Interviewer: The target is a thioesterase from Hyphomicrobiales.

Target sequence: MAVEARRLEPVDGVFGIAAASRVLIETLPSWMQELGLLVEAVEAGRPASAPPDWQPGAIVRLPFSVRLARGGIVCSQALMAAADTAMALACAAVWNGQRPTSAVDQTIHFLRPANVDILADARIVRIGRNTVFGRVSLSSAVDGREIGMVSTAYAIL

Starting minibinder: SDLRYLRHLLRGAQYARSERTEEEYARDIANFLAEHPDRDPEAQRLRRELFAARTPEEREAARRRVFEYAERVLGQ

Designer: Every structure and binding outcome here is a computed prediction, with no measurement behind it.

Interviewer: Step 1 is p.Gln44His, in binder helix 3, where glutamine has no lasting target contact. Hypothetically, would it make binding worse or better?

Designer: Neither, by prediction. Histidine also stays clear of the target, and the starting design remains the current lead.

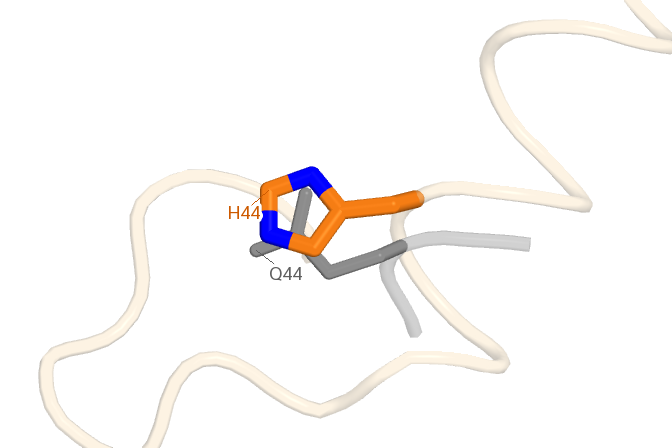
Close-up of p.Gln44His, with the old side chain gray and the new one orange; target residues, blue in these views, are too distant to appear. Each close-up shows one of several predicted models, with close polar atoms joined by dashes; the text counts only contacts that most of the models share.

Interviewer: Step 2 is p.Tyr5Asp, in helix 1, where tyrosine rests against the target's Ser21, Arg22 and Ile25. Better binder, worse binder or equivalent?

Designer: A far worse binder, as modelled, and no reliable bound arrangement emerges. A short, charged aspartate probably cannot replace the broad ring covering this target helix. Tyrosine stays.

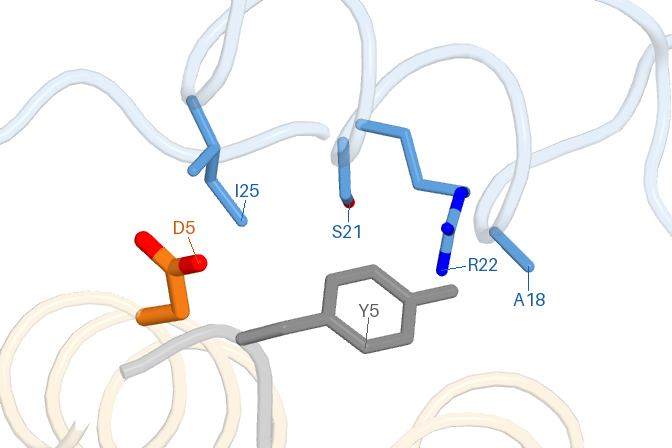
p.Tyr5Asp beside target Ala18, Ser21, Arg22 and Ile25.

Interviewer: Step 3 is p.Asp28Ala, in helix 2. Aspartate lies against the target's Ala18 and hydrogen-bonds to its backbone. Any binding penalty?

Designer: None; the prediction is a bonus, and this becomes the current lead. Alanine gives up the hydrogen bond but still meets target Ala18. Stripping water from a carboxylate may cost more than that bond repays, whereas a methyl group suits a nonpolar neighbor and favors a helix.

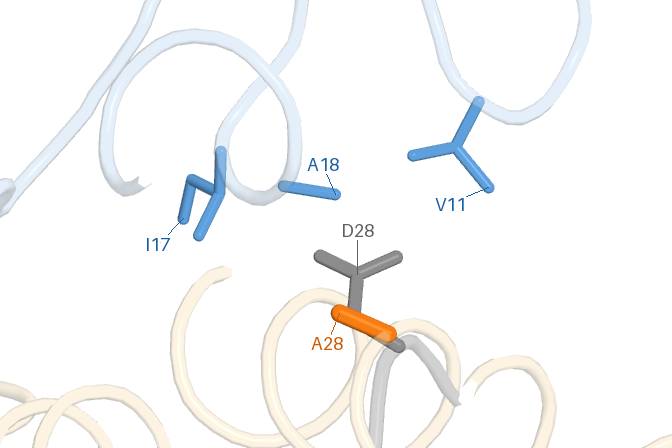
p.Asp28Ala beside target Val11, Ile17 and Ala18.

Interviewer: Step 4 is p.Arg20Lys, at a helix 2 position with no persistent target contact. True or false: it would favor binding over the current lead.

Designer: False; predicted binding is unaffected. Lysine keeps the positive charge and likewise finds no partner. Arginine stays.

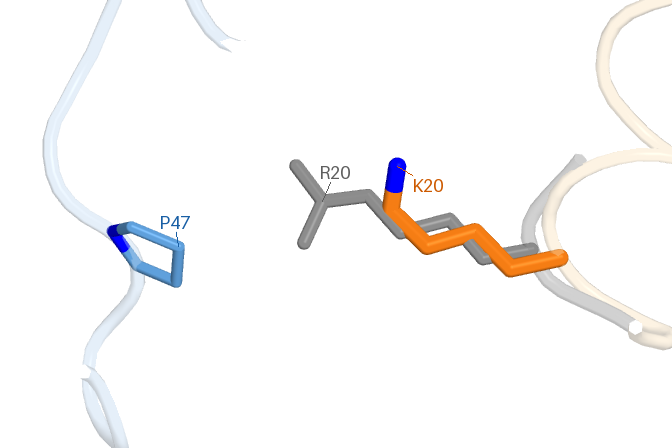
p.Arg20Lys near target Pro47.

Interviewer: Step 5 is p.His8Asn, in helix 1, where histidine sits against the target's Ser21, Leu24 and Ile25. Would it tighten or loosen the grip?

Designer: Neither, the predictions suggest. Asparagine keeps only target Ile25 of those partners and adds a hydrogen bond to the backbone of target Leu37, while binder Tyr5 loses touch with target Ile25. The new bond may offset the lost packing. Histidine stays.

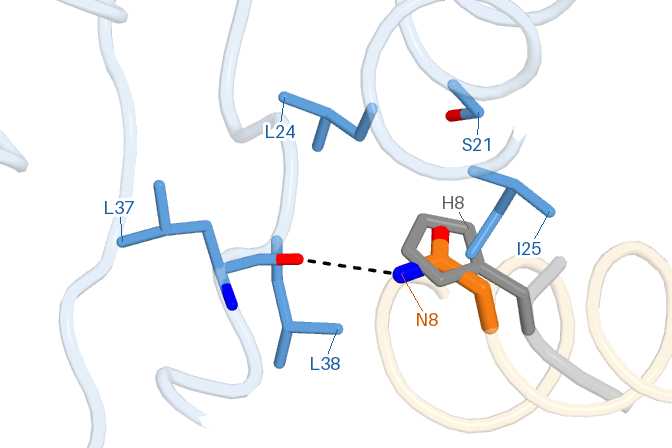
p.His8Asn among target Ser21, Leu24, Ile25, Leu37 and Leu38.

Interviewer: Step 6 is p.Thr21Asn, in helix 2. Threonine nestles against the target's Glu40, hydrogen-bonding to both its backbone and its side chain. Weaker or stronger?

Designer: Weaker, by prediction, so threonine stays. Asparagine keeps only the backbone bond. Binder Tyr15 gains contact with target Pro63, but binder Arg4, Tyr5 and Arg17 lose interactions with target Gln33, Ile25 and Glu40, respectively. Polarity alone seems insufficient; threonine's compact shape probably places its hydroxyl where the glutamate can use it.

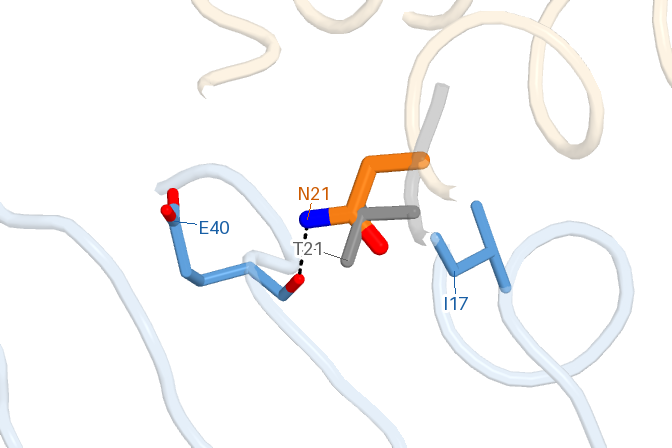
p.Thr21Asn beside target Ile17 and Glu40.

Interviewer: Step 7 is p.Tyr25Leu, also in helix 2. Tyrosine contacts the target's Ile17 and Val39 and hydrogen-bonds to the latter's backbone. Would binding get worse or better?

Designer: Far worse, as computed. Leucine retains only target Ile17, and the binder shifts. Binder Thr21 and Glu24 make new interactions with that isoleucine, while binder Tyr5 leaves target Ile25 and binder Tyr15 loses its hydrogen bond to target Arg61. Leucine is greasy but lacks the reach and hydroxyl that apparently hold this helix in place. Tyrosine stays.

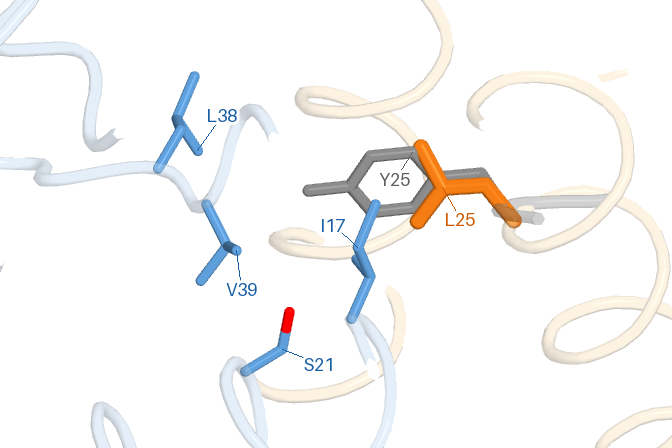
p.Tyr25Leu among target Ile17, Ser21, Leu38 and Val39.

Interviewer: Step 8 is p.Arg17Gln, in the loop after helix 1. Arginine lies along the target's Glu40 and Leu119, bonds to Glu40 through its own backbone, and hydrogen-bonds to the backbone of target Ala141. It also sits near the like-charged target Arg61. Better, worse or equivalent?

Designer: Equivalent, in the model. Glutamine keeps both hydrogen bonds but loses the packing along with the nearby like charge, changes that may cancel. Arginine stays.

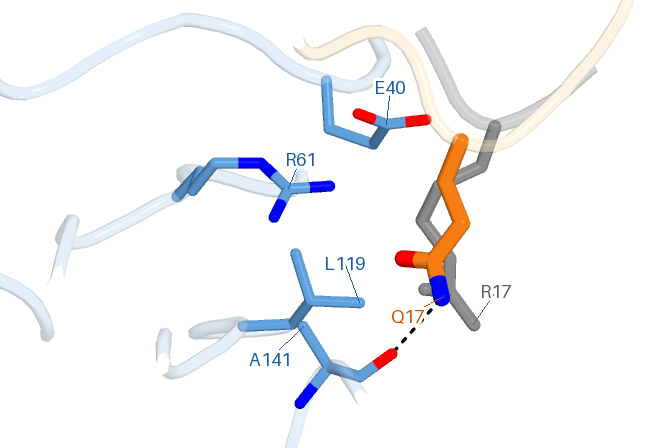
p.Arg17Gln among target Glu40, Arg61, Leu119 and Ala141.

Interviewer: Step 9 is p.Tyr69His, in helix 4, where tyrosine does not engage the target. Any binding penalty?

Designer: None is predicted, and no bonus either. Histidine is just as remote, which probably explains the indifference. The current lead stands.

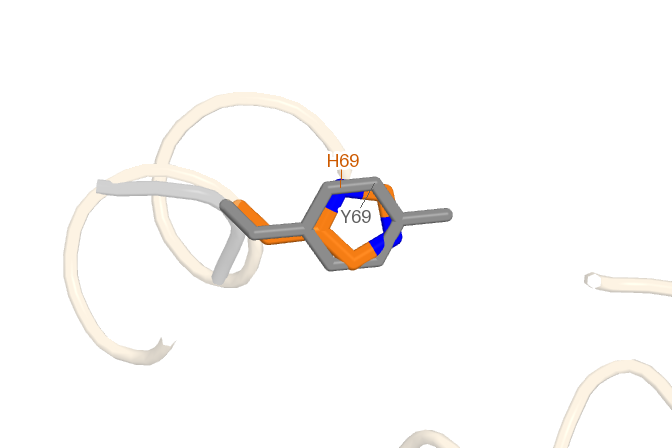
p.Tyr69His, with no target residue near enough to show.

Interviewer: Step 10 is p.Arg4Leu, in helix 1. Arginine hydrogen-bonds to the target's Gln33 and to the backbone of its Ile25. True or false: leucine would favor binding.

Designer: False; modelled binding is about the same. Leucine loses both bonds and only grazes target Ile25. Those bonds may be worth little because water can substitute for them. Arginine stays.

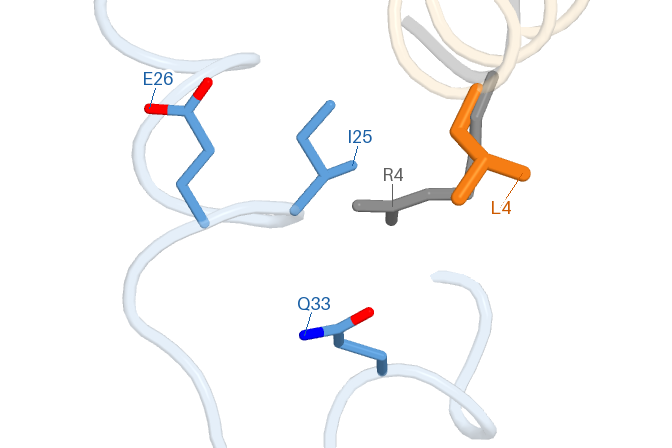
p.Arg4Leu beside target Ile25, Glu26 and Gln33.

Interviewer: Step 11 is p.Arg4Thr, replacing the same arginine and its links to target Ile25 and Gln33. Tighter grip or looser?

Designer: Neither is expected. Threonine merely brushes target Ile25, so a small polar residue does as well as a greasy one. The current lead is unchanged.

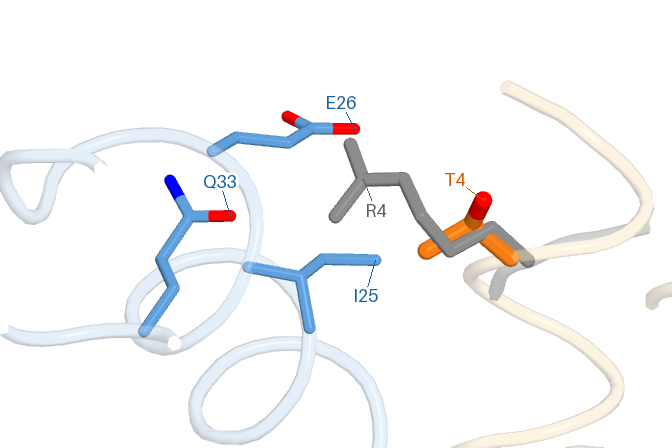
p.Arg4Thr beside target Ile25, Glu26 and Gln33.

Interviewer: Step 12 is p.Arg20His, back at the helix 2 arginine with no regular partner. Would it bind weaker or stronger?

Designer: Roughly equal, by prediction. Histidine makes no lasting contact either and is mostly uncharged, so the positive charge seems dispensable here. Arginine stays.

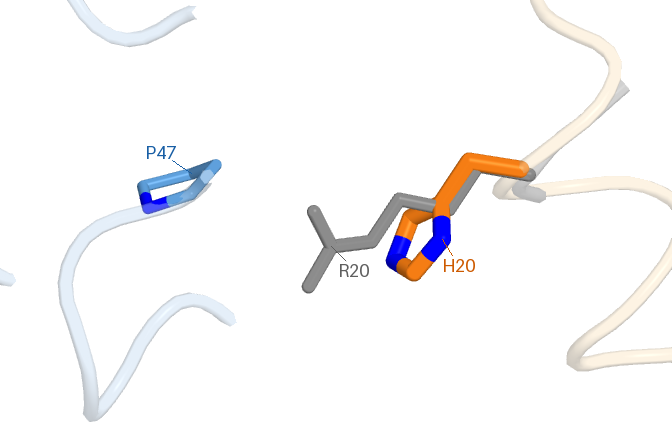
p.Arg20His near target Pro47.

Interviewer: Step 13 is p.Arg39Ala, in the binder loop after helix 2, where arginine has no sustained contact with the target. Would it make binding worse or better?

Designer: Better, the prediction says, and it joins p.Asp28Ala in the current lead. Alanine does not engage the target either, so the contacts don't explain the gain. An effect on the binder's own loop or overall charge is possible, but speculative.

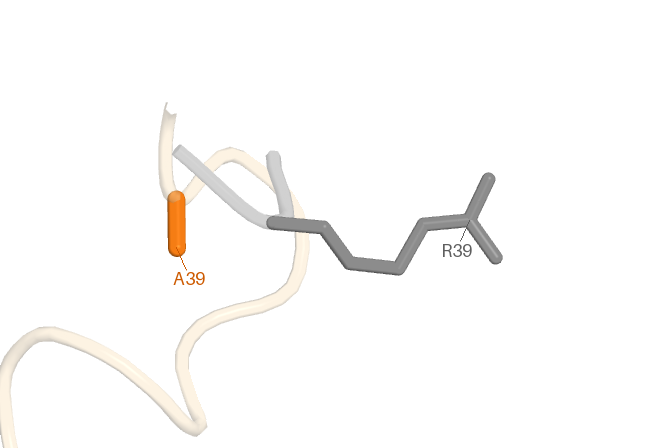
p.Arg39Ala, with no target residue in range.

Interviewer: Step 14 is p.Thr21Val, replacing the helix 2 threonine that touches and hydrogen-bonds to target Glu40. Better binder, worse or equivalent?

Designer: A worse binder, as modelled. Valine loses those bonds and only skims target Ile17 and Glu40. Binder Tyr15 gains target Pro63 but loses its bond to target Arg61, and binder Tyr5 and His8 lose target Ile25 and Leu24, respectively. Valine has threonine's shape without its hydroxyl, and asparagine offered polarity without the shape, so both features seem to matter. Threonine stays.

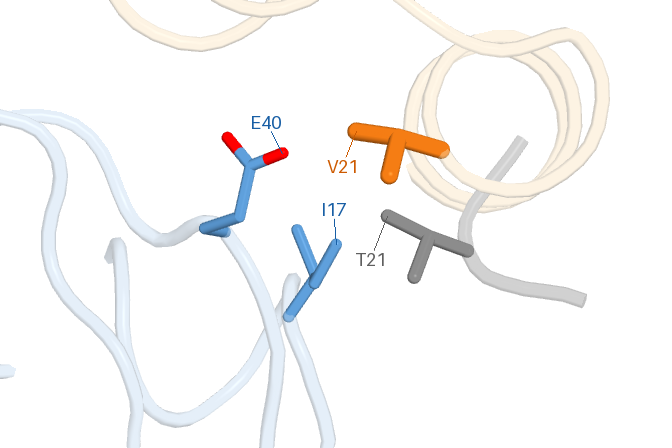
p.Thr21Val beside target Ile17 and Glu40.

Interviewer: Step 15 is p.Arg17Asn, at the loop arginine that contacts target Glu40, Leu119 and Ala141 and lies near target Arg61. Any penalty?

Designer: No computed penalty, and no bonus. Asparagine keeps the backbone bond and packing with target Glu40, loses target Leu119 and Ala141, and hydrogen-bonds to target Arg61. That backbone bond needs no particular side chain, which may explain the tolerance. Arginine stays.

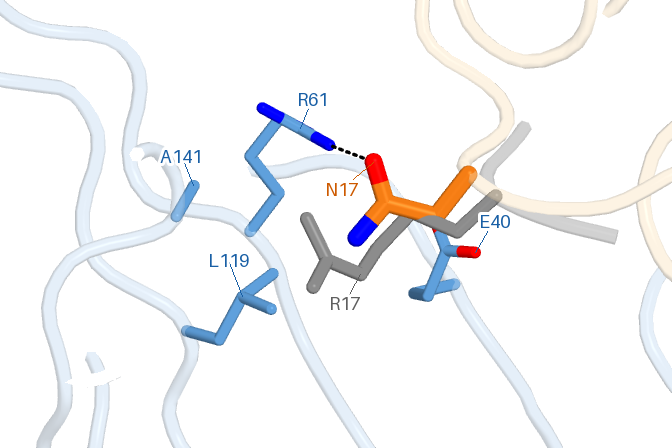
p.Arg17Asn among target Glu40, Arg61, Leu119 and Ala141.

Interviewer: Step 16 is p.Arg11Asp, in helix 1, where arginine leans on the target's Leu38. True or false: the charge reversal would favor binding.

Designer: False; binding is predicted to be unaffected. Aspartate still meets target Leu38, suggesting that this contact depends little on charge or length. The mutation is not kept.

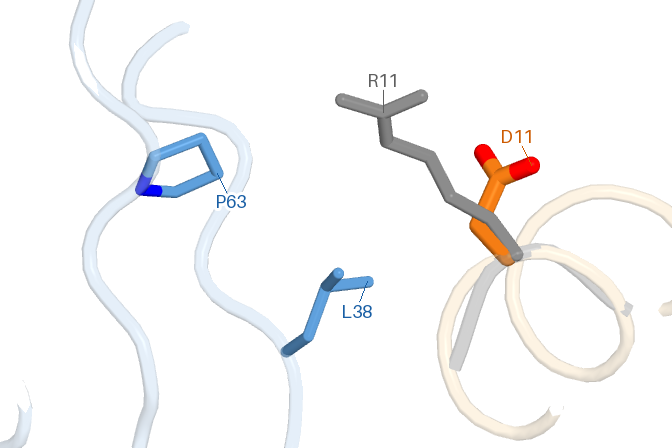
p.Arg11Asp beside target Leu38 and Pro63.

Interviewer: Step 17 is p.Arg17Gln again, now with binder Ala39 present. Arginine still contacts target Glu40, Leu119 and Ala141, close to target Arg61. Would the grip tighten or loosen?

Designer: Neither, in the model. Glutamine again keeps the hydrogen bonds to target Glu40 and Ala141, and this time also lies against the glutamate. Losing target Leu119 and easing the repulsion seem to have little net effect. Arginine stays.

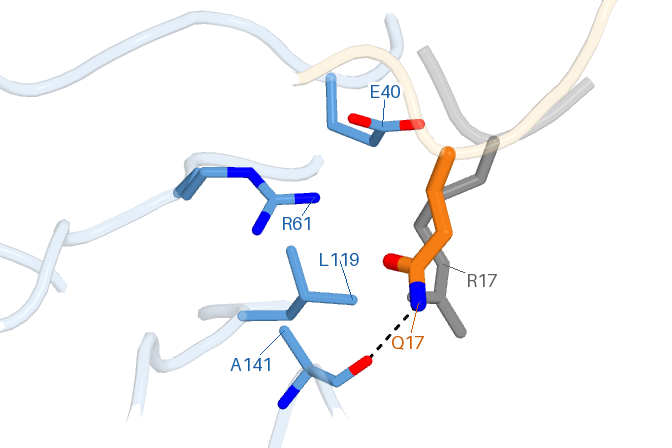
p.Arg17Gln among target Glu40, Arg61, Leu119 and Ala141.

Interviewer: Step 18 is p.Phe32His, in helix 2, where phenylalanine just brushes the target's Arg22. Weaker or stronger?

Designer: About equal, as predicted. Histidine's contact is just as faint, so ring chemistry probably matters little at this margin. Phenylalanine stays.

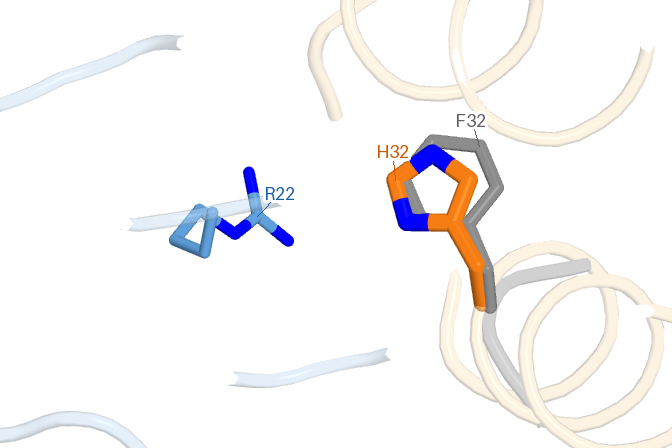
p.Phe32His near target Arg22.

Interviewer: Step 19 is p.Arg4Asn, at the helix 1 arginine bonded to target Ile25 and Gln33. Hypothetically, worse binding or better?

Designer: Neither, by prediction. Asparagine only grazes target Ile25, like leucine and threonine, reinforcing the inference that arginine's bonds are optional. The current lead stands.

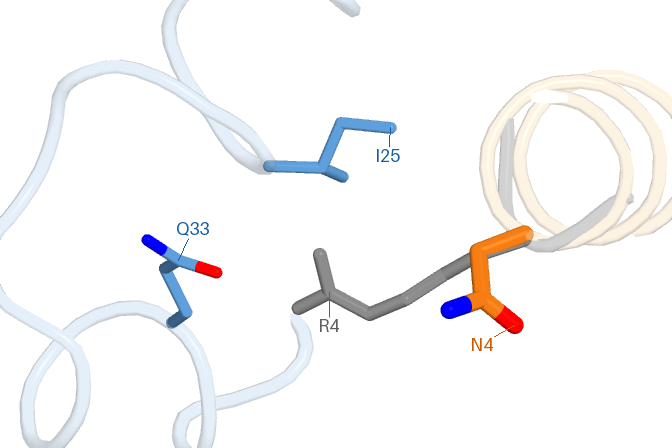
p.Arg4Asn beside target Ile25 and Gln33.

Interviewer: Which design comes out best overall?

Designer: The one carrying p.Asp28Ala and p.Arg39Ala. It is predicted to bind far better than the start, with a confidently modelled interface.

Final sequence: SDLRYLRHLLRGAQYARSERTEEEYARAIANFLAEHPDADPEAQRLRRELFAARTPEEREAARRRVFEYAERVLGQ

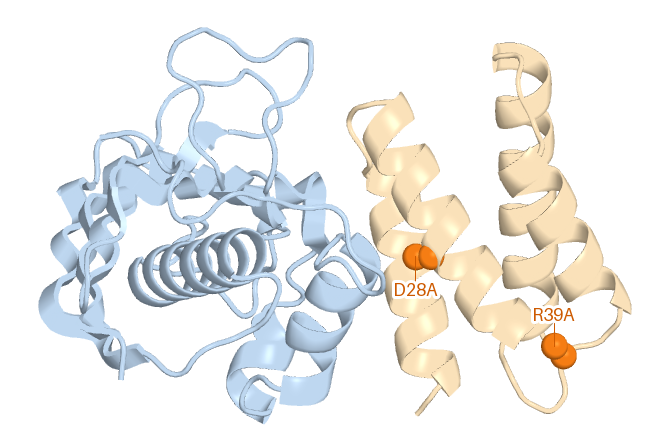
The final complex, with the target pale blue, the binder pale orange and the side chains changed from the start as orange spheres.

Interviewer: What does this target want from a binder?

Designer: The predictions favor two tyrosines and a threonine. Binder Tyr5 covers target Ser21, Arg22 and Ile25, and in the final design also hydrogen-bonds to the backbone of target Ala18. Binder Tyr25 spans target Ile17 and Val39 and bonds to the latter's backbone. Binder Thr21 presents a compact hydroxyl to target Glu40.

They also favor alanine over aspartate at binder position 28, facing target Ala18, and alanine at 39, for reasons unknown. Binder Tyr15 contacts target Leu38 and Arg61, but its importance is untested. Binder positions 4, 8, 11, 17 and 32 tolerate the replacements tried despite touching the target, as do 20, 44 and 69, which make no lasting contact.

On this modelled evidence, avoid a small acid at binder position 5, an aliphatic stand-in at 25, and anything that sacrifices threonine's shape or hydroxyl at 21.